Q: What is the target?

A: A putative pterin-4-alpha-carbinolamine dehydratase from unclassified Cyanobacteriota, possibly just one domain of it. The site is a largely nonpolar helical surface with charged residues and an adjoining loop.

Q: The target's sequence is MADPSTPTAPMTPMTPMSREAVASALEALPDWQLDTSQGADALTRTTTFATFLTAIAFVNALAHAAERQDHHPDIAIRYHRVTLRYWTHRAKGVTALDFKGAQEAEGLIDAFQKRGLQPPE

The starting nanobody, numbered sequentially along its chain, is QVQLVETGGGLVQAGGSLRLSCAASGNIDAIATEGWFRQAPGKQRELVAAIFVLGVIKYADSVKGRFTISRDNTKGSVYLQMNSLKPEDTAVYYCAADEGGSTSDNFAYWGRGTQVTVSS

Predicted complex (target, then binder):
Amino acid sequence: MADPSTPTAPMTPMTPMSREAVASALEALPDWQLDTSQGADALTRTTTFATFLTAIAFVNALAHAAERQDHHPDIAIRYHRVTLRYWTHRAKGVTALDFKGAQEAEGLIDAFQKRGLQPPE
Amino acid sequence: QVQLVETGGGLVQAGGSLRLSCAASGNIDAIATEGWFRQAPGKQRELVAAIFVLGVIKYADSVKGRFTISRDNTKGSVYLQMNSLKPEDTAVYYCAADEGGSTSDNFAYWGRGTQVTVSS
């Protein structure tokens, strides 16, 4: 009756993008790179902000976006330098969700570097 | 989990135009690549055009400058505008989508295909 090789929804992992597909999609995000060095492939971006407080304000805004998306990057903060890594755990690599997250993050980077936006309170 | 439905095929004279549409439904948020393939009688299926997540586009050399792929993200629809059609463009055209964005023709999801016939 049921296909014996088809898993149910909770057991179906996401398929990660091939590295060739990631390279093609990254043409839309020229300041982002594919990081293959950490076991699972990830999209990575490192940038700096004018001050430590601006970097923190950016991170707070990004956290709100990640909560709306229900998809969260790894975030490393070293003074006013911030490194982002997007990857999908259940895919053990990069998926379309990571690109959508990176696109929103890039918009926030631009806003906090060019306009001096503060986090909402 | 993803269903694809093509429309817009038909018979057209050489030099003419057609627009193919592909409506996607289901769990489309995970799709990294959408595209159009074609298969002429007696030939292997070939990629015509692909659109990647965030809108990066790739074309087969044989259709560059004549065909345009686009996507309406609000409707989840993908289109293929085919201009300056030639008899060698005659084929069944398939809409396809894949979570992994493979470069092979082994995409995970396929429509049923729509016939395009270009008369001389």

How do they meet?

A: The binder's CDR2 lays F52, V53, L54 and V56 against the target's helices, while its K58 forms a salt bridge with target E27. CDR1 and CDR3 add packing and hydrogen bonds. All structures and outcomes here are computed from models of the interface, not measured.

Q: What does L54V/K58T do?

A: Predicted binding is reduced. Binder L54 packs against target A28, L29, F99 and Q103, and K58 pairs with E27. Valine has less reach and threonine has no charge, so either could be responsible. The mutant has no reliable pose to inspect.

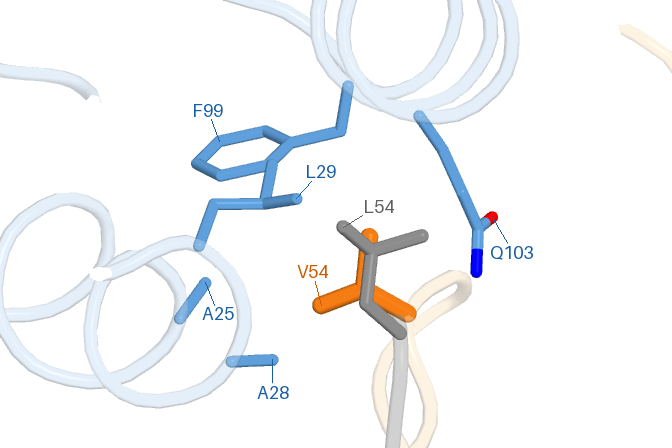
L54V near target A28, L29, F99 and Q103, with the old side chain gray, the new one orange and target residues blue. Throughout, dashed lines are the polar contacts of just the one model drawn; some don't hold up in repeat predictions, and the text doesn't count them.

Q: And A32F/T103H?

A: It scores below the incumbent, still the starting design, and cannot be placed with confidence. Binder A32 rests on target M17, where a ring may be too bulky. T103 has no steady contact, but its mutation cannot be cleared of blame.

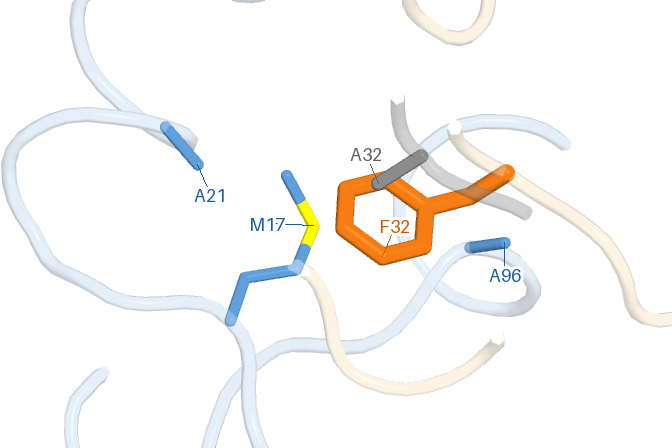
A32F with target M17, A21 and A96.

Q: What about V53I?

A: Predicted affinity falls. Binder V53 sits against target A96, F99 and K100. No dependable pose emerges with isoleucine, suggesting little room for an extra carbon.

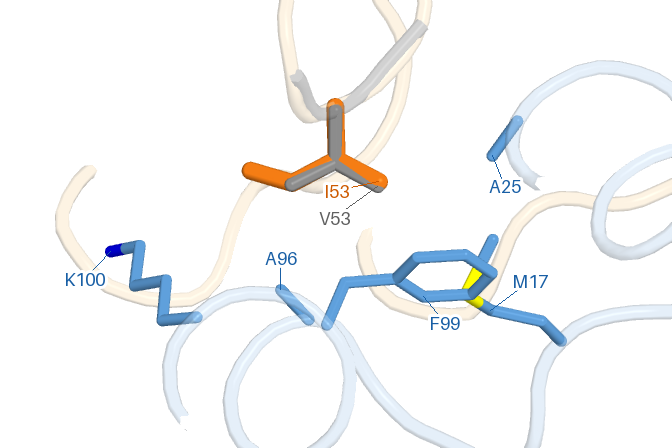
V53I with target A96, F99 and K100.

Q: How does D29S/V56I fare?

A: It is predicted to destabilize the complex, and its placement is uncertain. Binder D29 makes a backbone hydrogen bond to target K100, and V56 lies on S24, A25, E27 and A28. Removing a negative charge near lysine or crowding the helix might each hurt.

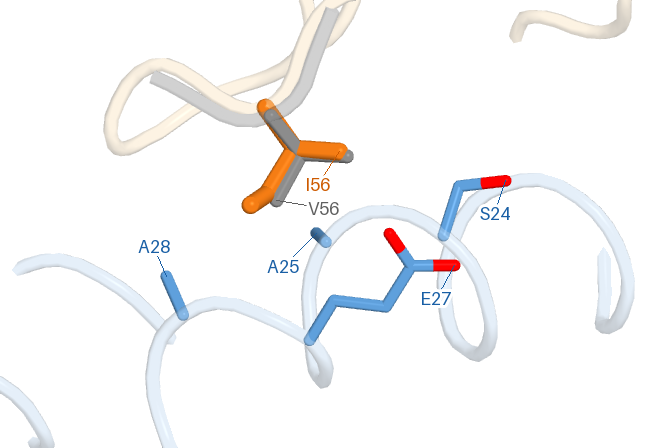
V56I with target S24, A25, E27 and A28.

Q: What happens with F52N?

A: This mutant scores below the incumbent. The ring of binder F52 covers target A21 and S24. A small polar amide probably cannot replace that broad surface, though no trustworthy pose shows it.

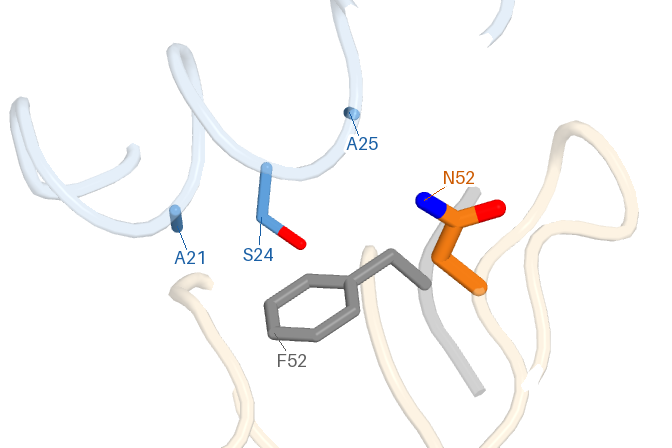
F52N with target A21, S24 and A25.

Q: And A30L?

A: Predicted affinity rises sharply, making this the incumbent. Binder A30 only grazes target M14 and A96, whereas leucine packs against M14 and L97. The longer side chain apparently reaches hydrophobic surface that alanine leaves uncovered.

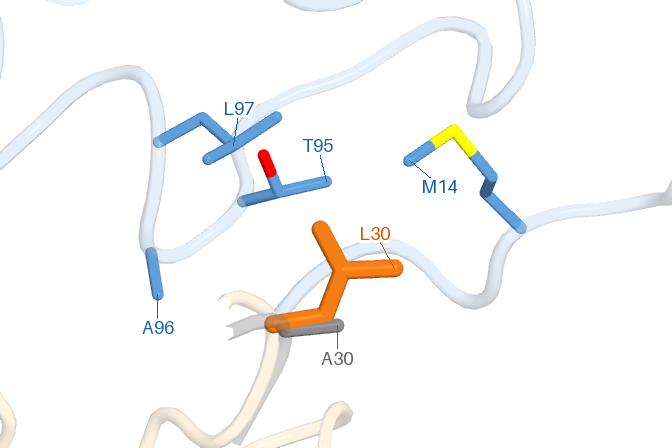
A30L with target M14, A96 and L97.

Q: What does I28P/V53L do?

A: Predicted binding is greatly reduced, with no settled pose. Binder I28 makes no consistent contact, but proline could distort CDR1. Leucine at 53 may crowd target A96, F99 and K100, in keeping with V53I. The two effects cannot be separated.

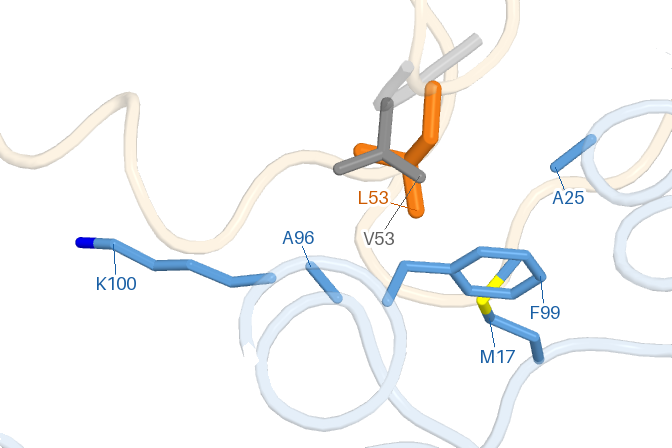
V53L with target A96, F99 and K100.

Q: How about A32L/F52L?

A: It scores far below the incumbent and has no reliable placement. The binder gains bulk beside target M17 and loses the ring covering A21, S24 and A25. Either could spoil the fit.

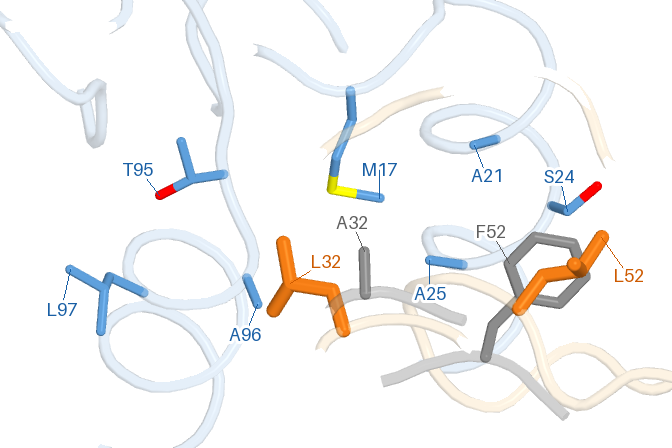
A32L/F52L laid onto the earlier design's pose, with target M17, A21, S24, A25 and A96.

Q: And A32V/G101T?

A: The pair is predicted to stabilize the complex and is carried forward alongside L30. Binder V32 keeps target M17 and adds A96. Where G101 brushes target A21, T101 packs on T15, and neighbouring G100 gains further backbone hydrogen bonding to S18. CDR2 gives up some packing: F52 on A21, V53 on A96 and V56 on S24. Modestly larger side chains seem to fill gaps, but neither mutation can take sole credit.

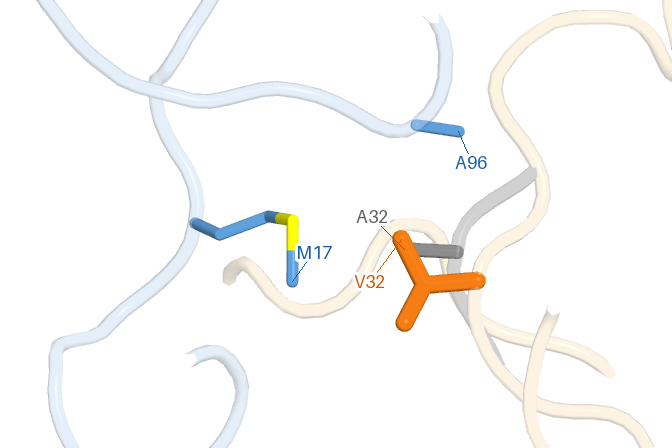
A32V with target M17 and A96.

Q: What comes of E99D?

A: Predicted affinity drops steeply. Both glutamate and aspartate at binder position 99 only skim target M17, although F52 loses its packing on A25. The contacts hardly explain so large a fall; perhaps the longer side chain supports CDR3's shape.

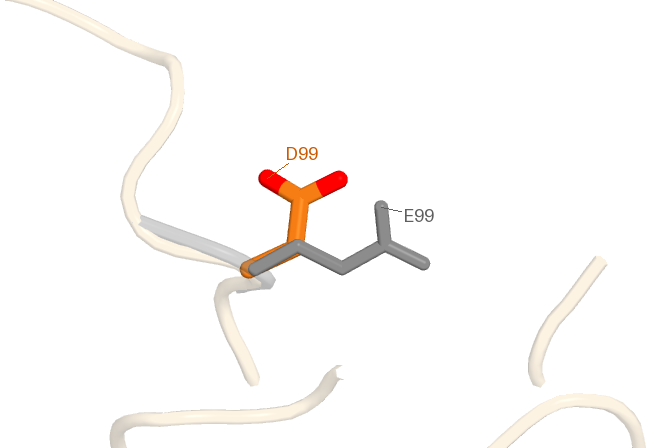
E99D, with no target residue close enough to be drawn.

Q: What about F52Y?

A: Predicted binding is essentially unchanged, so F52 stays. Tyrosine covers target S24 and A25 as phenylalanine does. Taken with F52N, this suggests the ring matters and the hydroxyl adds little.

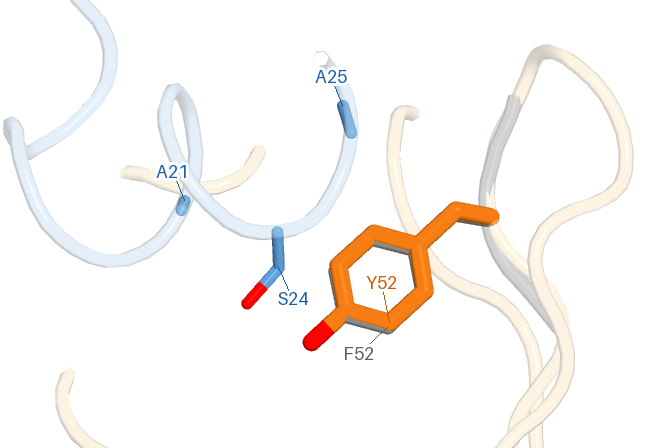
F52Y with target A21, S24 and A25.

Q: And V32I/L54F?

A: They are predicted to destabilize the complex badly, leaving no credible pose. Binder V32 fits against target M17 and A96, and L54 among A28, L29, F99 and Q103. Both mutations add bulk at occupied spots, so either may overfill its space.

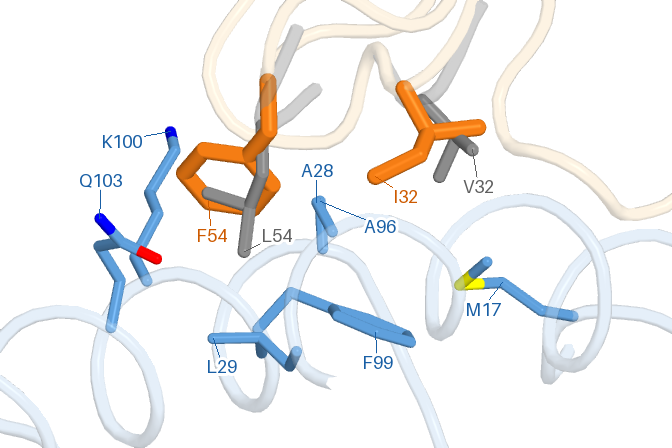
V32I/L54F with target M17, A96, A28, L29, F99 and Q103.

Q: How does V56T/S102G fare?

A: It scores well below the incumbent. Binder V56 packs on target E27 and A28, but the more polar threonine only grazes A28. Position 102 brushes S18 either way. The binder shifts, F52 leaving S24 and A25, and V53 leaving F99. Weaker nonpolar packing or a more flexible CDR3 could be the cause.

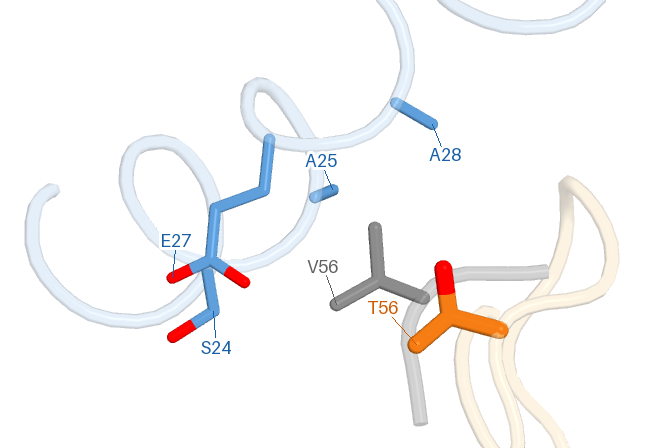
V56T with target S24, A25, E27 and A28.

Q: What does F52Y/S102G do?

A: Predicted binding is much reduced. Binder position 52 loses its hold on target S24 and A25, and 102 loses its light touch on S18. Since F52Y alone is neutral, S102G is implicated, by itself or in combination. Glycine may loosen CDR3, which would also fit V56T/S102G.

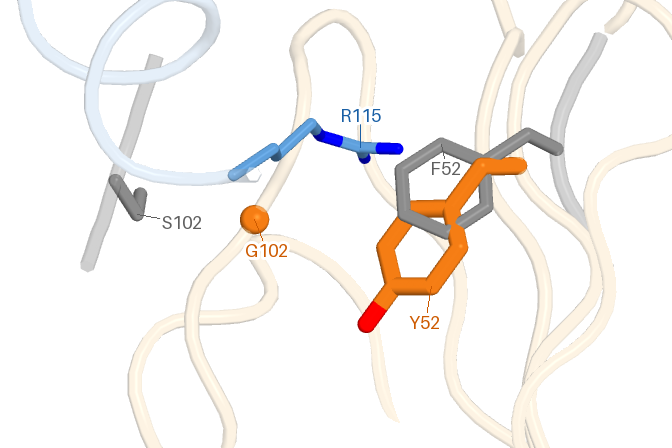
F52Y/S102G, with the old binder laid onto the new pose and target R115 drawn.

Q: And F52Y/S104P?

A: It scores about level with the incumbent and is not kept. Binder Y52 preserves the packing on target S24 and A25, and proline, like serine, only skims E20. The loop appears to tolerate stiffening here.

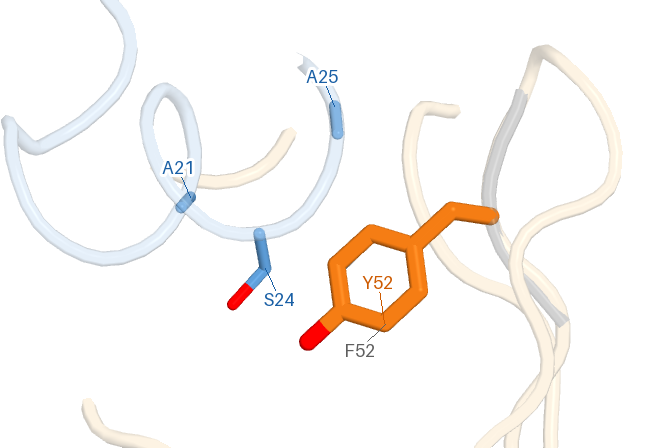
F52Y with target A21, S24 and A25.

Q: What about T103D?

A: Predicted affinity holds steady, and the incumbent stays. Neither side chain at binder position 103 contacts the target consistently, so the new charge seems to find no partner.

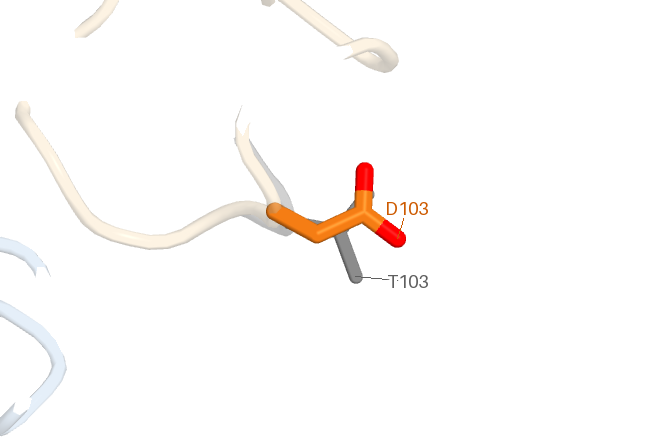
T103D, with no target residue near enough to be drawn.

Q: Which design is best overall?

A: The one carrying A30L/A32V/G101T. It scores far above the start, with moderate confidence in its predicted interface.

Its sequence is QVQLVETGGGLVQAGGSLRLSCAASGNIDLIVTEGWFRQAPGKQRELVAAIFVLGVIKYADSVKGRFTISRDNTKGSVYLQMNSLKPEDTAVYYCAADEGTSTSDNFAYWGRGTQVTVSS

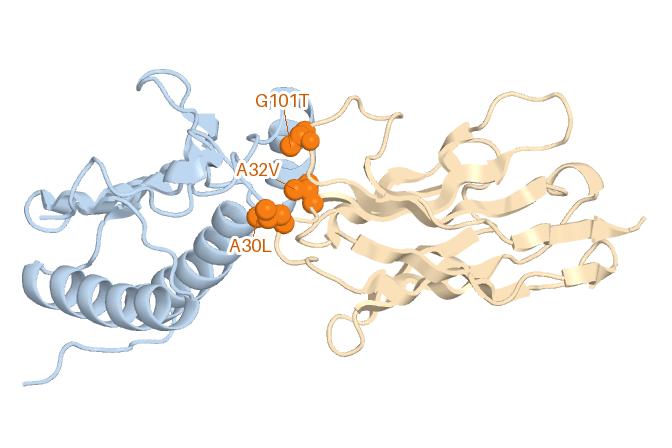
The final complex, target pale blue and binder pale orange, with side chains that differ from the start as orange spheres.

Q: What does this target want from a binder?

A: The predictions favor nonpolar side chains of closely matched size. The clearest gain is leucine at binder position 30, against target M14 and L97. V32 on M17 and A96 and T101 on T15 are favored as a pair.

In CDR2, the predictions favor an aromatic ring at 52 over target S24 and A25, and valine at 53 against F99 and K100. The best design also keeps L54 among A28, L29, F99 and Q103, and V56 on E27 and A28. Its polar links run from binder K58 to target E27, D29 to K100 and G100 to S18.

The predictions argue against enlarging V53, putting asparagine at 52, shortening E99 and, probably, glycine at 102. Resizing L54, replacing V56 or going beyond valine at 32 also looks risky, though the evidence comes only from paired mutations.